# Mutating a nanobody against a SnoaL-like domain protein

The target is a SnoaL-like domain protein from Thalassovita.

Target sequence: MPHPLDQFFAAWGRDDADAQGAAQRAALSAVLSPSCTYVDPNTPAPLAGAEAVIDYVSMFSTQMPGAAARVVTIDEHHGFARATVEFINNGAVMMRGQYFAELEGGTVSRLVGFTGMGDNL

Starting nanobody binder, numbered sequentially rather than by an antibody scheme: QVQLVETGGGLVQPGGSLRLSCTASGFTSSNIAMTWYRQAPGKQRELVAVINYDGTEKNYTDSVRGRFTISRDNTKNMVYLQMNSLKPEDTAVYYCNVFMSISWGQGTQVTVSS

A model of the two together, with the target as the first chain:
């Protein structure tokens, strides 16, 4: 089974054939707990609930056609995960970051994202 | 908060050149990819160019490939878009953005007209 975080970030990539984002939204819904929360440096406040997170990712795809994401590494213990994520557009890595997640019953219940790797000079 | 200031737009004739500049502030990481978008009247905002965090990879939408060059100077937190061989179809408001930004600057108008 793919890790829930792999599935979540893979779903950030909207296929050209999925122009309205229906498949993207279904994939995201499958891996998020209904009450999940999400925050990154660009959210004005923590997003509450799976629908808010899905709307945020859908807006990202609408504003950045051709954008995608992939998980590079995952470390996990005791239901907490740290993932290194790359965000890609038209073949170029746009950003790398660290995401910290809480997992609940095979779904993601909390995500906190940071830009950069924390070790740049 | 991330703040984005685009400059360098103007009116040029077909075949002309412009250089756009973007100053981004309000973040502390040089590991963020930067993008240029444009929005023509009545159309959706579309991606024009992307440059990765260390400048080693660049990508462009097909309609500008070979004519536009994205670059960055991480010591100044600046991103540039050199636009050559401009066409009327390039007329738009141009915006820069960091990945995951939810706010947009005013943009800079580029008008290509004879």
């Amino acid at each position: 089974m793919p890790h829930p975080l792999d599935q979540f970030f893979a779903a950030w990539g909207r296929d050209d054939a999925d122009a309205q984002g229906a498949a993207q939204r279904a994939a995201l819904s499958a891996v998020l707990s209904p009450s999940c929360t999400y925050v990154d440096p660009n959210t004005p406040a923590p997003l509450a609930g799976a629908e808010a997170v899905i709307d945020y990712v859908s807006m990202f795809s609408t504003q950045m056609p051709g954008a995608a994401a992939r998980v590079v590494t995952i470390d996990e213990h005791h239901g907490f995960a740290r993932a290194t994520v790359e965000f890609i557009n038209n073949g170029a890595v746009m950003m790398r970051g660290q995401y910290f997640a809480e997992l609940e019953g095979g779904t993601v219940s909390r995500l906190v994202g940071f830009t950069g790797m924390g070790d740049n000079l | 908060q991330v703040q984005l200031v685009e400059t360098g737009g103007g009116l040029v004739q077909p075949g002309g050149s412009l250089r756009l500049s973007c100053t981004a502030s309000g973040f502390t990481s040089s590991n963020i990819a930067m993008t240029w978008y444009r929005q023509a009247p009545g159309k959706q905002r579309e991606l024009v160019a992307v440059i990765n965090y260390d400048g080693t990879e660049k990508n462009y939408t097909d309609s500008v490939r070979g004519r536009f060059t994205i670059s960055r100077d991480n010591t100044k937190n600046m991103v540039y878009l050199q636009m050559n061989s401009l066409k009327p179809e390039d007329t738009a408001v141009y915006y820069c953005n960091v990945f995951m930004s939810i706010s947009w600057g005013q943009g800079t108008q580029v008008t290509v007209s004879s």

All structures and binding effects here are inferred by computation, not observed in experiments.

## Mutant 1

Problem: The template, or best design so far, is the starting nanobody. Its A33 (CDR1) rests on target M95, while Y53 and E57 (CDR2) make no steady contact. Is A33E/Y53E/E57W, written from here on as A33->E/Y53->E/E57->W, predicted to give the target a stronger partner?

Solution: No, a roughly equivalent one, so the template stays. The mutant has no reliable pose, which leaves the tie unexplained.

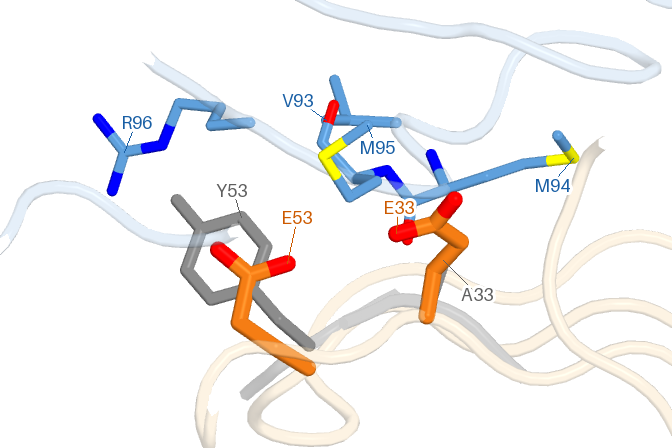
A33->E and Y53->E are laid onto the template's pose near target V93, M94, M95 and R96, with old side chains gray, new ones orange and target residues blue. The close-ups each come from a single predicted structure, whose polar contacts are dashed; only those that persist from model to model count as bonds in the text.

## Mutant 2

Problem: Binder F99 (CDR3) hydrogen-bonds to target N42 through its backbone and lies against M64, F87, M94 and M95. What is the predicted binding outcome of F99->I?

Solution: No meaningful shift, and the template stays. The pose moves, leaving I99 against only target M95. Binder M100 loses its hydrogen bond to target N42 but reaches Y56, which may partly compensate.

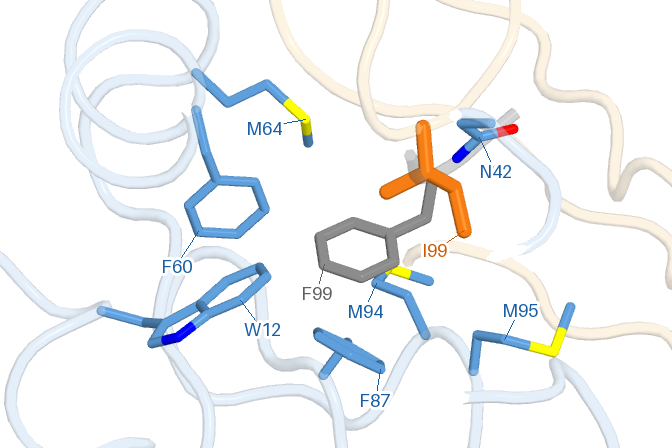
F99->I is shown with target N42, F60, M64, F87, M94 and M95.

## Mutant 3

Problem: Binder N31 (CDR1) and E57 have no steady partners, while F99 sits among hydrophobic target residues. What consequence is N31->Y/E57->D/F99->L expected to have for binding?

Solution: Predicted binding becomes weaker, and the template stays. No dependable pose emerges, and no single mutation can be blamed.

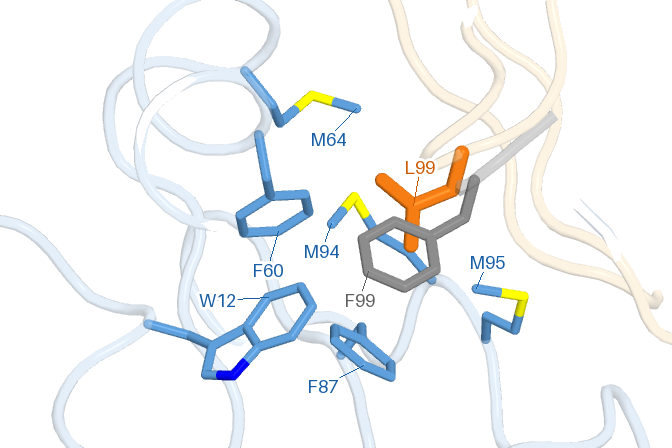
F99->L is shown with target W12, F60, M64, F87, M94 and M95.

## Mutant 4

Problem: Binder S30 (CDR1) makes no steady target contact. True or false: S30->T is predicted to outperform the template.

Solution: False, the two about tie, so S30 stays. T30 also finds no partner, probably leaving its extra methyl group with little to do. Binder L47 loses touch with target N89 at no evident cost.

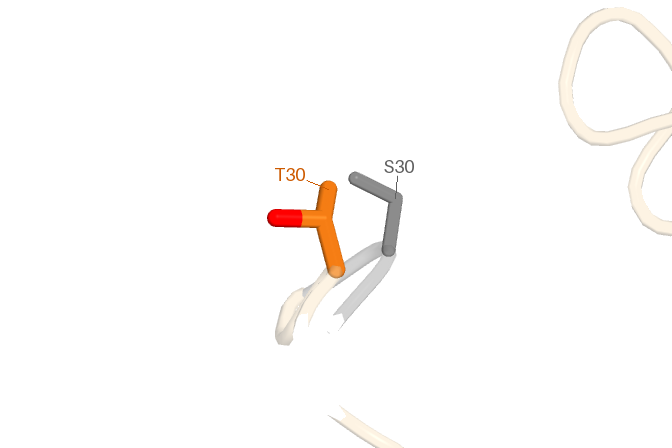
S30->T is shown with the old binder laid onto the new pose and no target residue close enough to draw.

## Mutant 5

Problem: Binder A33 rests on target M95, part of a strand. Indicate whether A33->G raises, lowers or preserves predicted binding.

Solution: It raises it, and this mutant becomes the template. In a shifted pose, G33 forms a backbone-to-backbone hydrogen bond with target M94, and binder E57 bonds to the backbone of target V93. Some contacts go, including binder Y37 with target M64. Removing the methyl group plausibly lets this template's loop approach the strand edge.

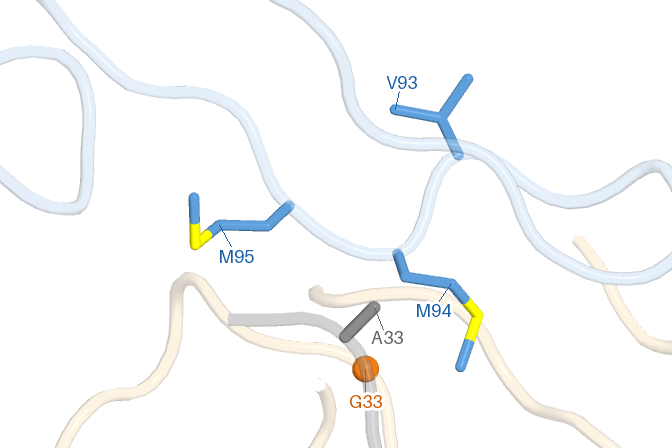
A33->G is shown with target V93, M94 and M95.

## Mutant 6

Problem: Binder N52 (CDR2) grazes target A92, V93 and M94. In CDR3, F99 now meets target F60, M64, F87, N89 and M94, and I102 meets M59. In the prediction, is N52->S/F99->I/I102->L a help, a hindrance or neither?

Solution: A help, and all three mutations carry forward. S52 still grazes target A92 and V93, I99 keeps F60, F87 and M94, and L102 keeps M59. Binder Y53 gains a backbone-to-backbone bond with target V93, binder T35 bonds to target N89, and binder N97 reaches target M64. Smaller side chains at 52 and 99 may allow closer seating, though F99->I alone only tied in an earlier template.

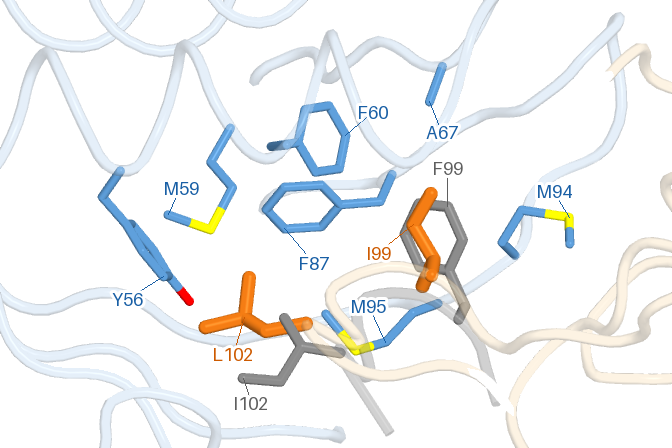
F99->I and I102->L are shown with target Y56, M59, F60, F87, M94 and M95.

## Mutant 7

Problem: Binder I32 (CDR1) brushes target M94, I99 lies against F60, F87 and M94, and S101 (CDR3) brushes Q63 and M64. Is I32->T/I99->F/S101->A expected to give the target a stronger partner?

Solution: No, a weaker one, so the template stays. T32 still brushes target M94, F99 adds M64 and M95, and A101 has no steady partner. However, the binder loses its T35 bond to target N89, its N97 contact with M64 and its M100 contact with Y56. The larger ring may gain locally at its neighbours' expense, but its effect is not isolated.

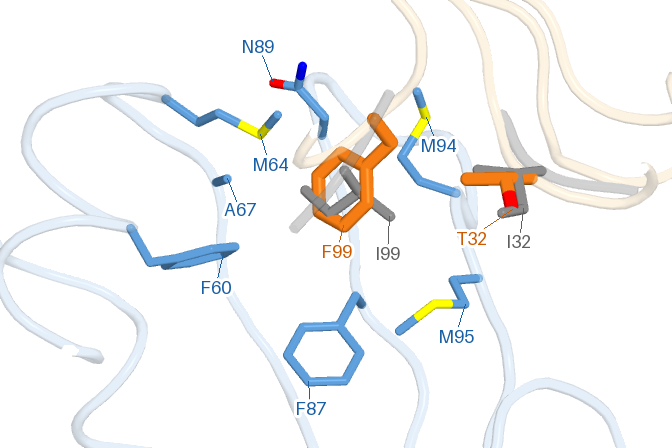
I99->F and I32->T are shown with target F60, M64, F87, N89, M94 and M95.

## Mutant 8

Problem: Binder I32 and S52 lightly touch the target's A92–M94 strand, and L102 leans on the helix at target M59. What is the modelled binding outcome of I32->S/S52->N/L102->G?

Solution: A large reduction, and the template stays. S32 and N52 only skim the strand, while G102 has no steady contact. Binder Y53 also loses its hold on target V93 and R96. Giving up both the leucine's hydrophobic contact and this grip on the strand probably outweighs gains such as binder Y37 bonding to the backbone of target P65.

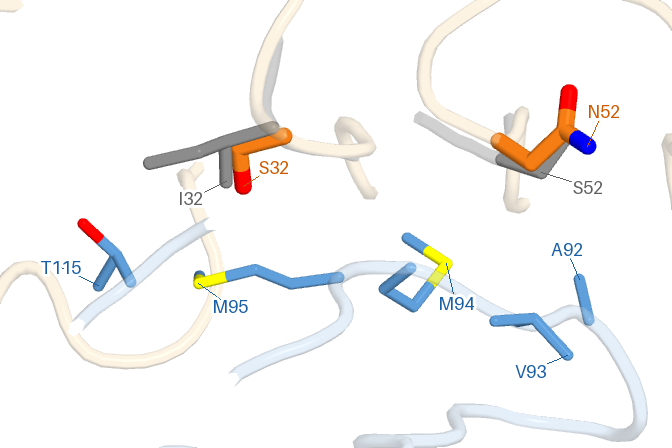
I32->S and S52->N are shown with target A92, V93, M94, M95 and T115.

## Mutant 9

Problem: Binder Y53 pairs backbones with target V93 and lies against V93 and R96. Binder N59 (CDR2) hydrogen-bonds to target N90, and S101 skims Q63 and M64. What does Y53->K/N59->H/S101->V do to predicted binding?

Solution: It becomes much weaker, and the template stays. The mutant cannot be placed with confidence. Lysine near target R96 might be repelled, and histidine might not reproduce the asparagine's bonds.

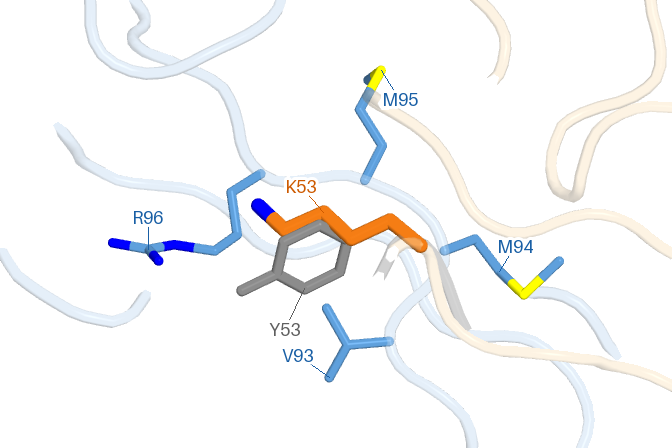
Y53->K is laid onto the template's pose near target V93, M94, M95 and R96.

## Mutant 10

Problem: Binder G33 pairs its backbone with that of target M94. True or false: G33->A is expected to outperform the template.

Solution: True, and it becomes the template. The pose shifts, with A33 against target M94 and M95. Binder N31 reaches target T115 and G116, and I32 reaches T115, although the bonds from binder T35 and Y53 to target N89 and V93 are lost. This reverses Mutant 5, so the preferred small residue apparently depends on context, here the mutations from Mutant 6.

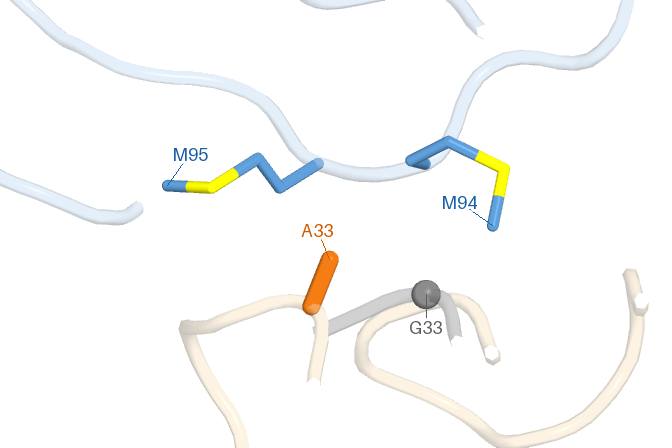
G33->A is shown with target M94 and M95.

## Mutant 11

Problem: Binder I51 (CDR2) only grazes target M94. Indicate whether I51->Y raises, lowers or preserves computed binding.

Solution: It lowers it sharply, so I51 stays. Y51 finds no steady partner, and the pose moves. Binder A33 gains a backbone bond to target M94 and Y37 meets M64 and P65, but CDR1 loses target T115 and G116. This position usually faces into the nanobody fold, so a bulky ring may disturb the loops indirectly.

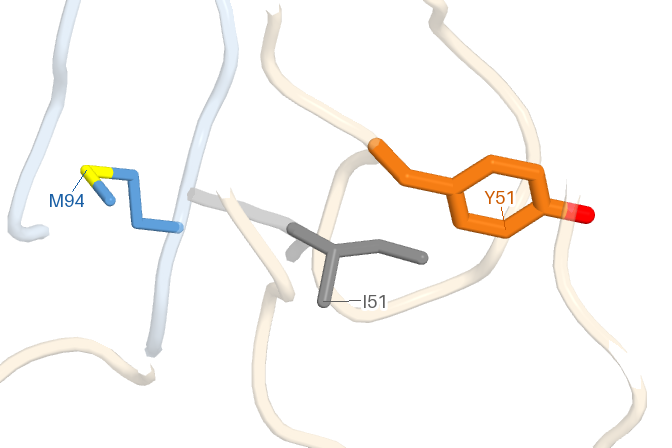
I51->Y is shown with target M94.

## Mutant 12

Problem: Binder S29 (CDR1) has no steady partner, A33 rests on target M94 and M95, and S101 brushes M59 and Q63. Is S29->F/A33->G/S101->G a predicted help, a hindrance or neither?

Solution: A help, and all three mutations enter the template. F29 makes no steady contact, G33 skims target M94 and M95, and G101 skims N42 and Q63. Binder N31 gains a hydrogen bond to the backbone of target T115, and M100 reaches M95, while V50 leaves M64. The benefit may come from how the loops settle, with no mutation individually credited.

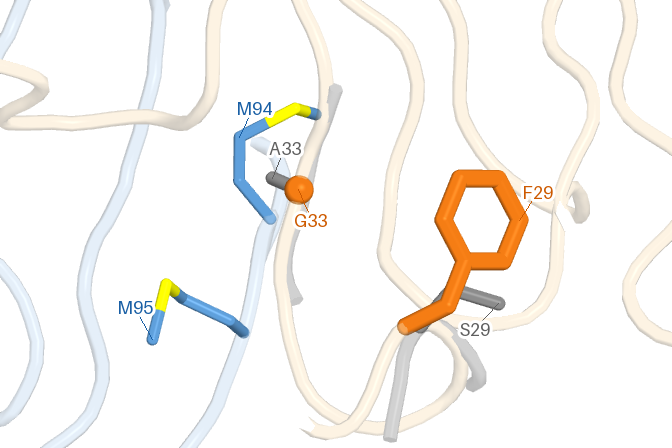
A33->G and S29->F are shown with target M94 and M95.

## Mutant 13

Problem: Binder V50 (CDR2) sits against target N89 and M94, N59 hydrogen-bonds to N89, and L102 meets T43, Y56 and M59. Does V50->Y/N59->Q/L102->F give the target a stronger partner in the model?

Solution: No, a far weaker one, and the template stays. The pose is uncertain. Each replacement is larger, so crowding is a plausible cause.

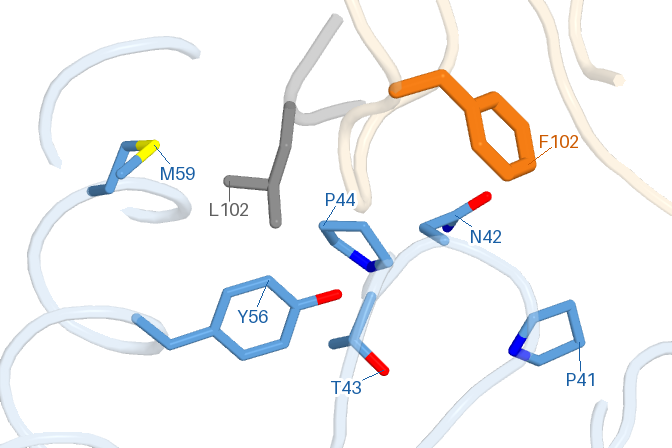
L102->F is laid onto the template's pose near target N42, T43, P44, Y56 and M59.

## Mutant 14

Problem: Binder S52 touches target M94. I99 bonds to target N42 through its backbone and nestles among F60, M64, M94 and M95, while M100 meets W12, F60, F87 and M95. What binding outcome is expected from S52->N/I99->E/M100->N?

Solution: A steep reduction with no trustworthy pose, so the template stays. Charged and polar groups would probably give up water in this hydrophobic pocket with little in return.

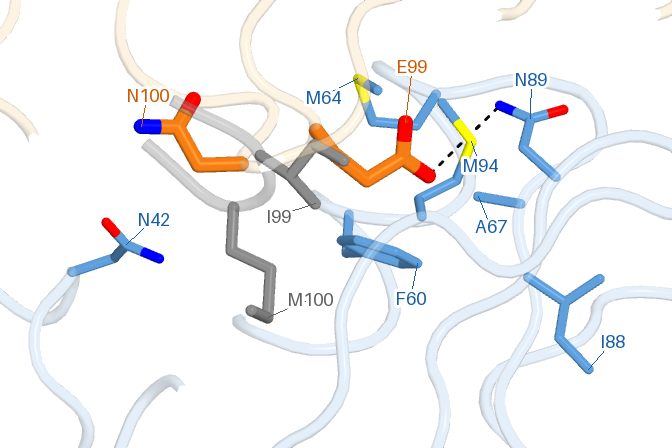
I99->E and M100->N are shown with target N42, F60, M64, N89 and M94.

## Mutant 15

Problem: Binder T28 (CDR1) has no steady partner. Y53 now pairs backbones with target M94, lies on M95 and hydrogen-bonds to R96, and I99 occupies the hydrophobic pocket. What consequence is predicted for T28->A/Y53->E/I99->D?

Solution: Binding becomes far weaker, and the template stays. No pose is well supported. Glutamate could in principle pair with target R96, but losing the tyrosine ring and burying aspartate may cost much more.

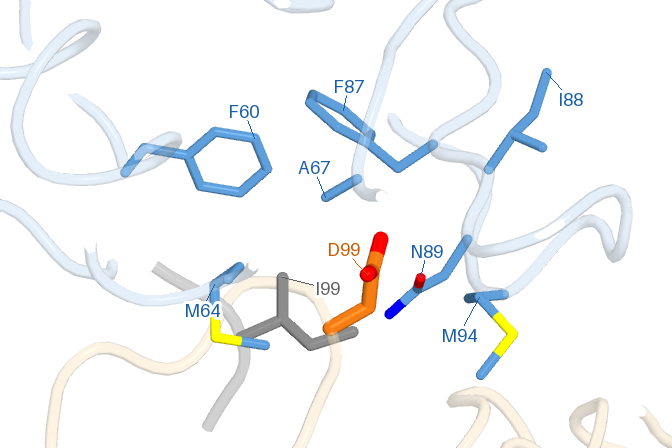
I99->D is shown with target F60, M64, F87, N89 and M94.

## Mutant 16

Problem: Binder I51 grazes target M94, Y53 holds M94–R96, and I99 contacts N42, F60 and nearby methionines. True or false: I51->K/Y53->R/I99->E would outperform the template in predicted binding.

Solution: False, it falls far short, and the template stays. Its placement is unresolved. Possible causes are lysine in the nanobody core, arginine beside target R96 and glutamate in the pocket.

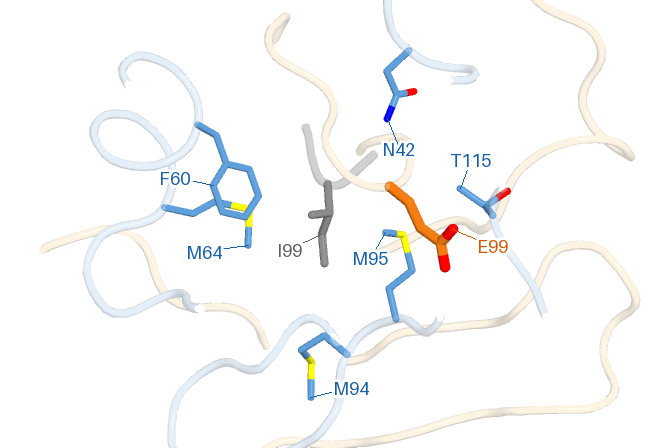
I99->E is shown with target N42, F60, M64, M94, M95 and T115.

## Mutant 17

Problem: Binder N31 lies against target T115 and G116 and hydrogen-bonds to N120 and the T115 backbone. Binder Y53 holds target M94–R96, and N59 bonds to N89. Indicate whether N31->G/Y53->R/N59->L raises, lowers or preserves expected binding.

Solution: It lowers it greatly, and the template stays. No convincing pose appears. Glycine and leucine cannot make asparagine's side-chain hydrogen bonds, and arginine may repel target R96.

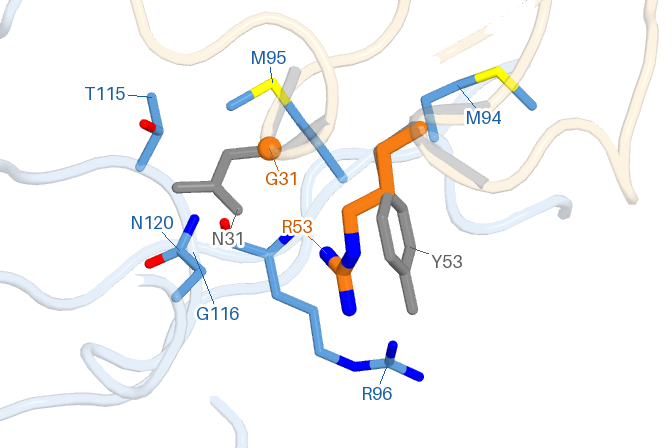
N31->G and Y53->R are laid onto the template's pose near target M94, M95, R96, T115, G116 and N120.

## Mutant 18

Problem: Binder N31 engages target T115, G116 and N120, T35 (CDR1) brushes M64, and V50 meets N89 and M94. What is the predicted verdict on N31->R/T35->F/V50->F: a help, a hindrance or neither?

Solution: A major hindrance, so the template stays. With no reliable pose, the cause is uncertain, but these bulkier side chains may not fit.

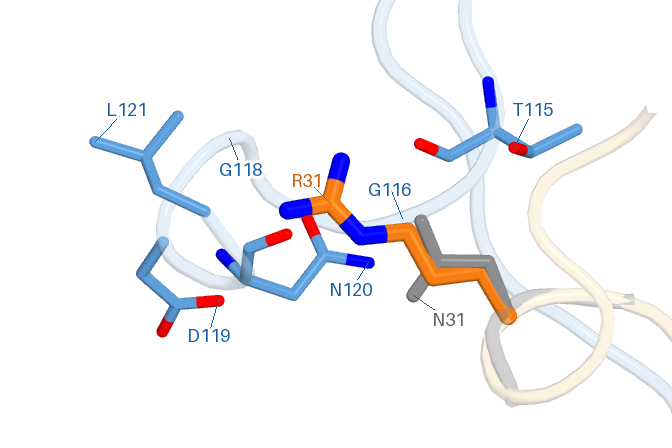
N31->R is laid onto the template's pose near target T115, G116, D119 and N120.

## What the predictions favor

The best design is Mutant 12, which differs from the start by S29->F/A33->G/N52->S/F99->I/S101->G/I102->L. It is predicted to bind far better than the starting nanobody, with a confidently modelled interface.

Final sequence: QVQLVETGGGLVQPGGSLRLSCTASGFTFSNIGMTWYRQAPGKQRELVAVISYDGTEKNYTDSVRGRFTISRDNTKNMVYLQMNSLKPEDTAVYYCNVIMGLSWGQGTQVTVSS

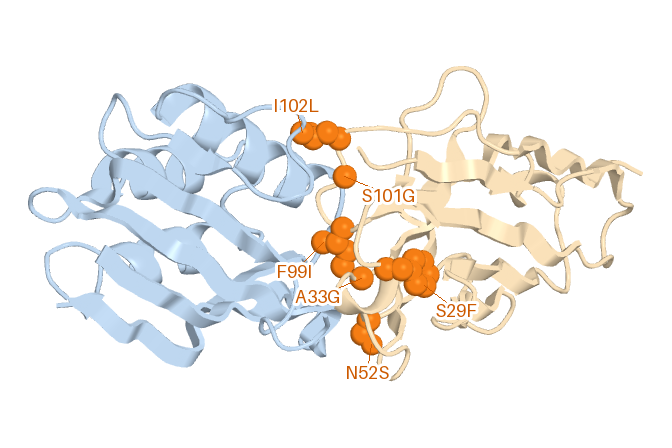
The final complex is shown with the target pale blue, the binder pale orange and the side chains that differ from the start as orange spheres.

The predictions favor nonpolar, moderately sized side chains in CDR3. Binder I99 and M100 fill the pocket formed by target W12, F60, M64, F87, M94 and M95, with the I99 backbone bonded to target N42. Binder L102 covers target T43, Y56 and M59.

Along the target's strand, they favor Y53, which pairs with the M94 backbone, lies on M95 and bonds to R96. Compact binder residues accompany it: V50, S52 and, depending on context, glycine or alanine at 33. Binder N31 supplies hydrogen bonds to target T115 and N120, and binder N59 to target N89. Framework Y37 and L47 meet target Q63–P65.

The clearest single mutation to avoid is I51->Y. Evidence from combined mutations also argues against acidic residues at binder position 99, positive charge at 53, aromatic rings at 50, and replacing N31, N59, M100 or L102.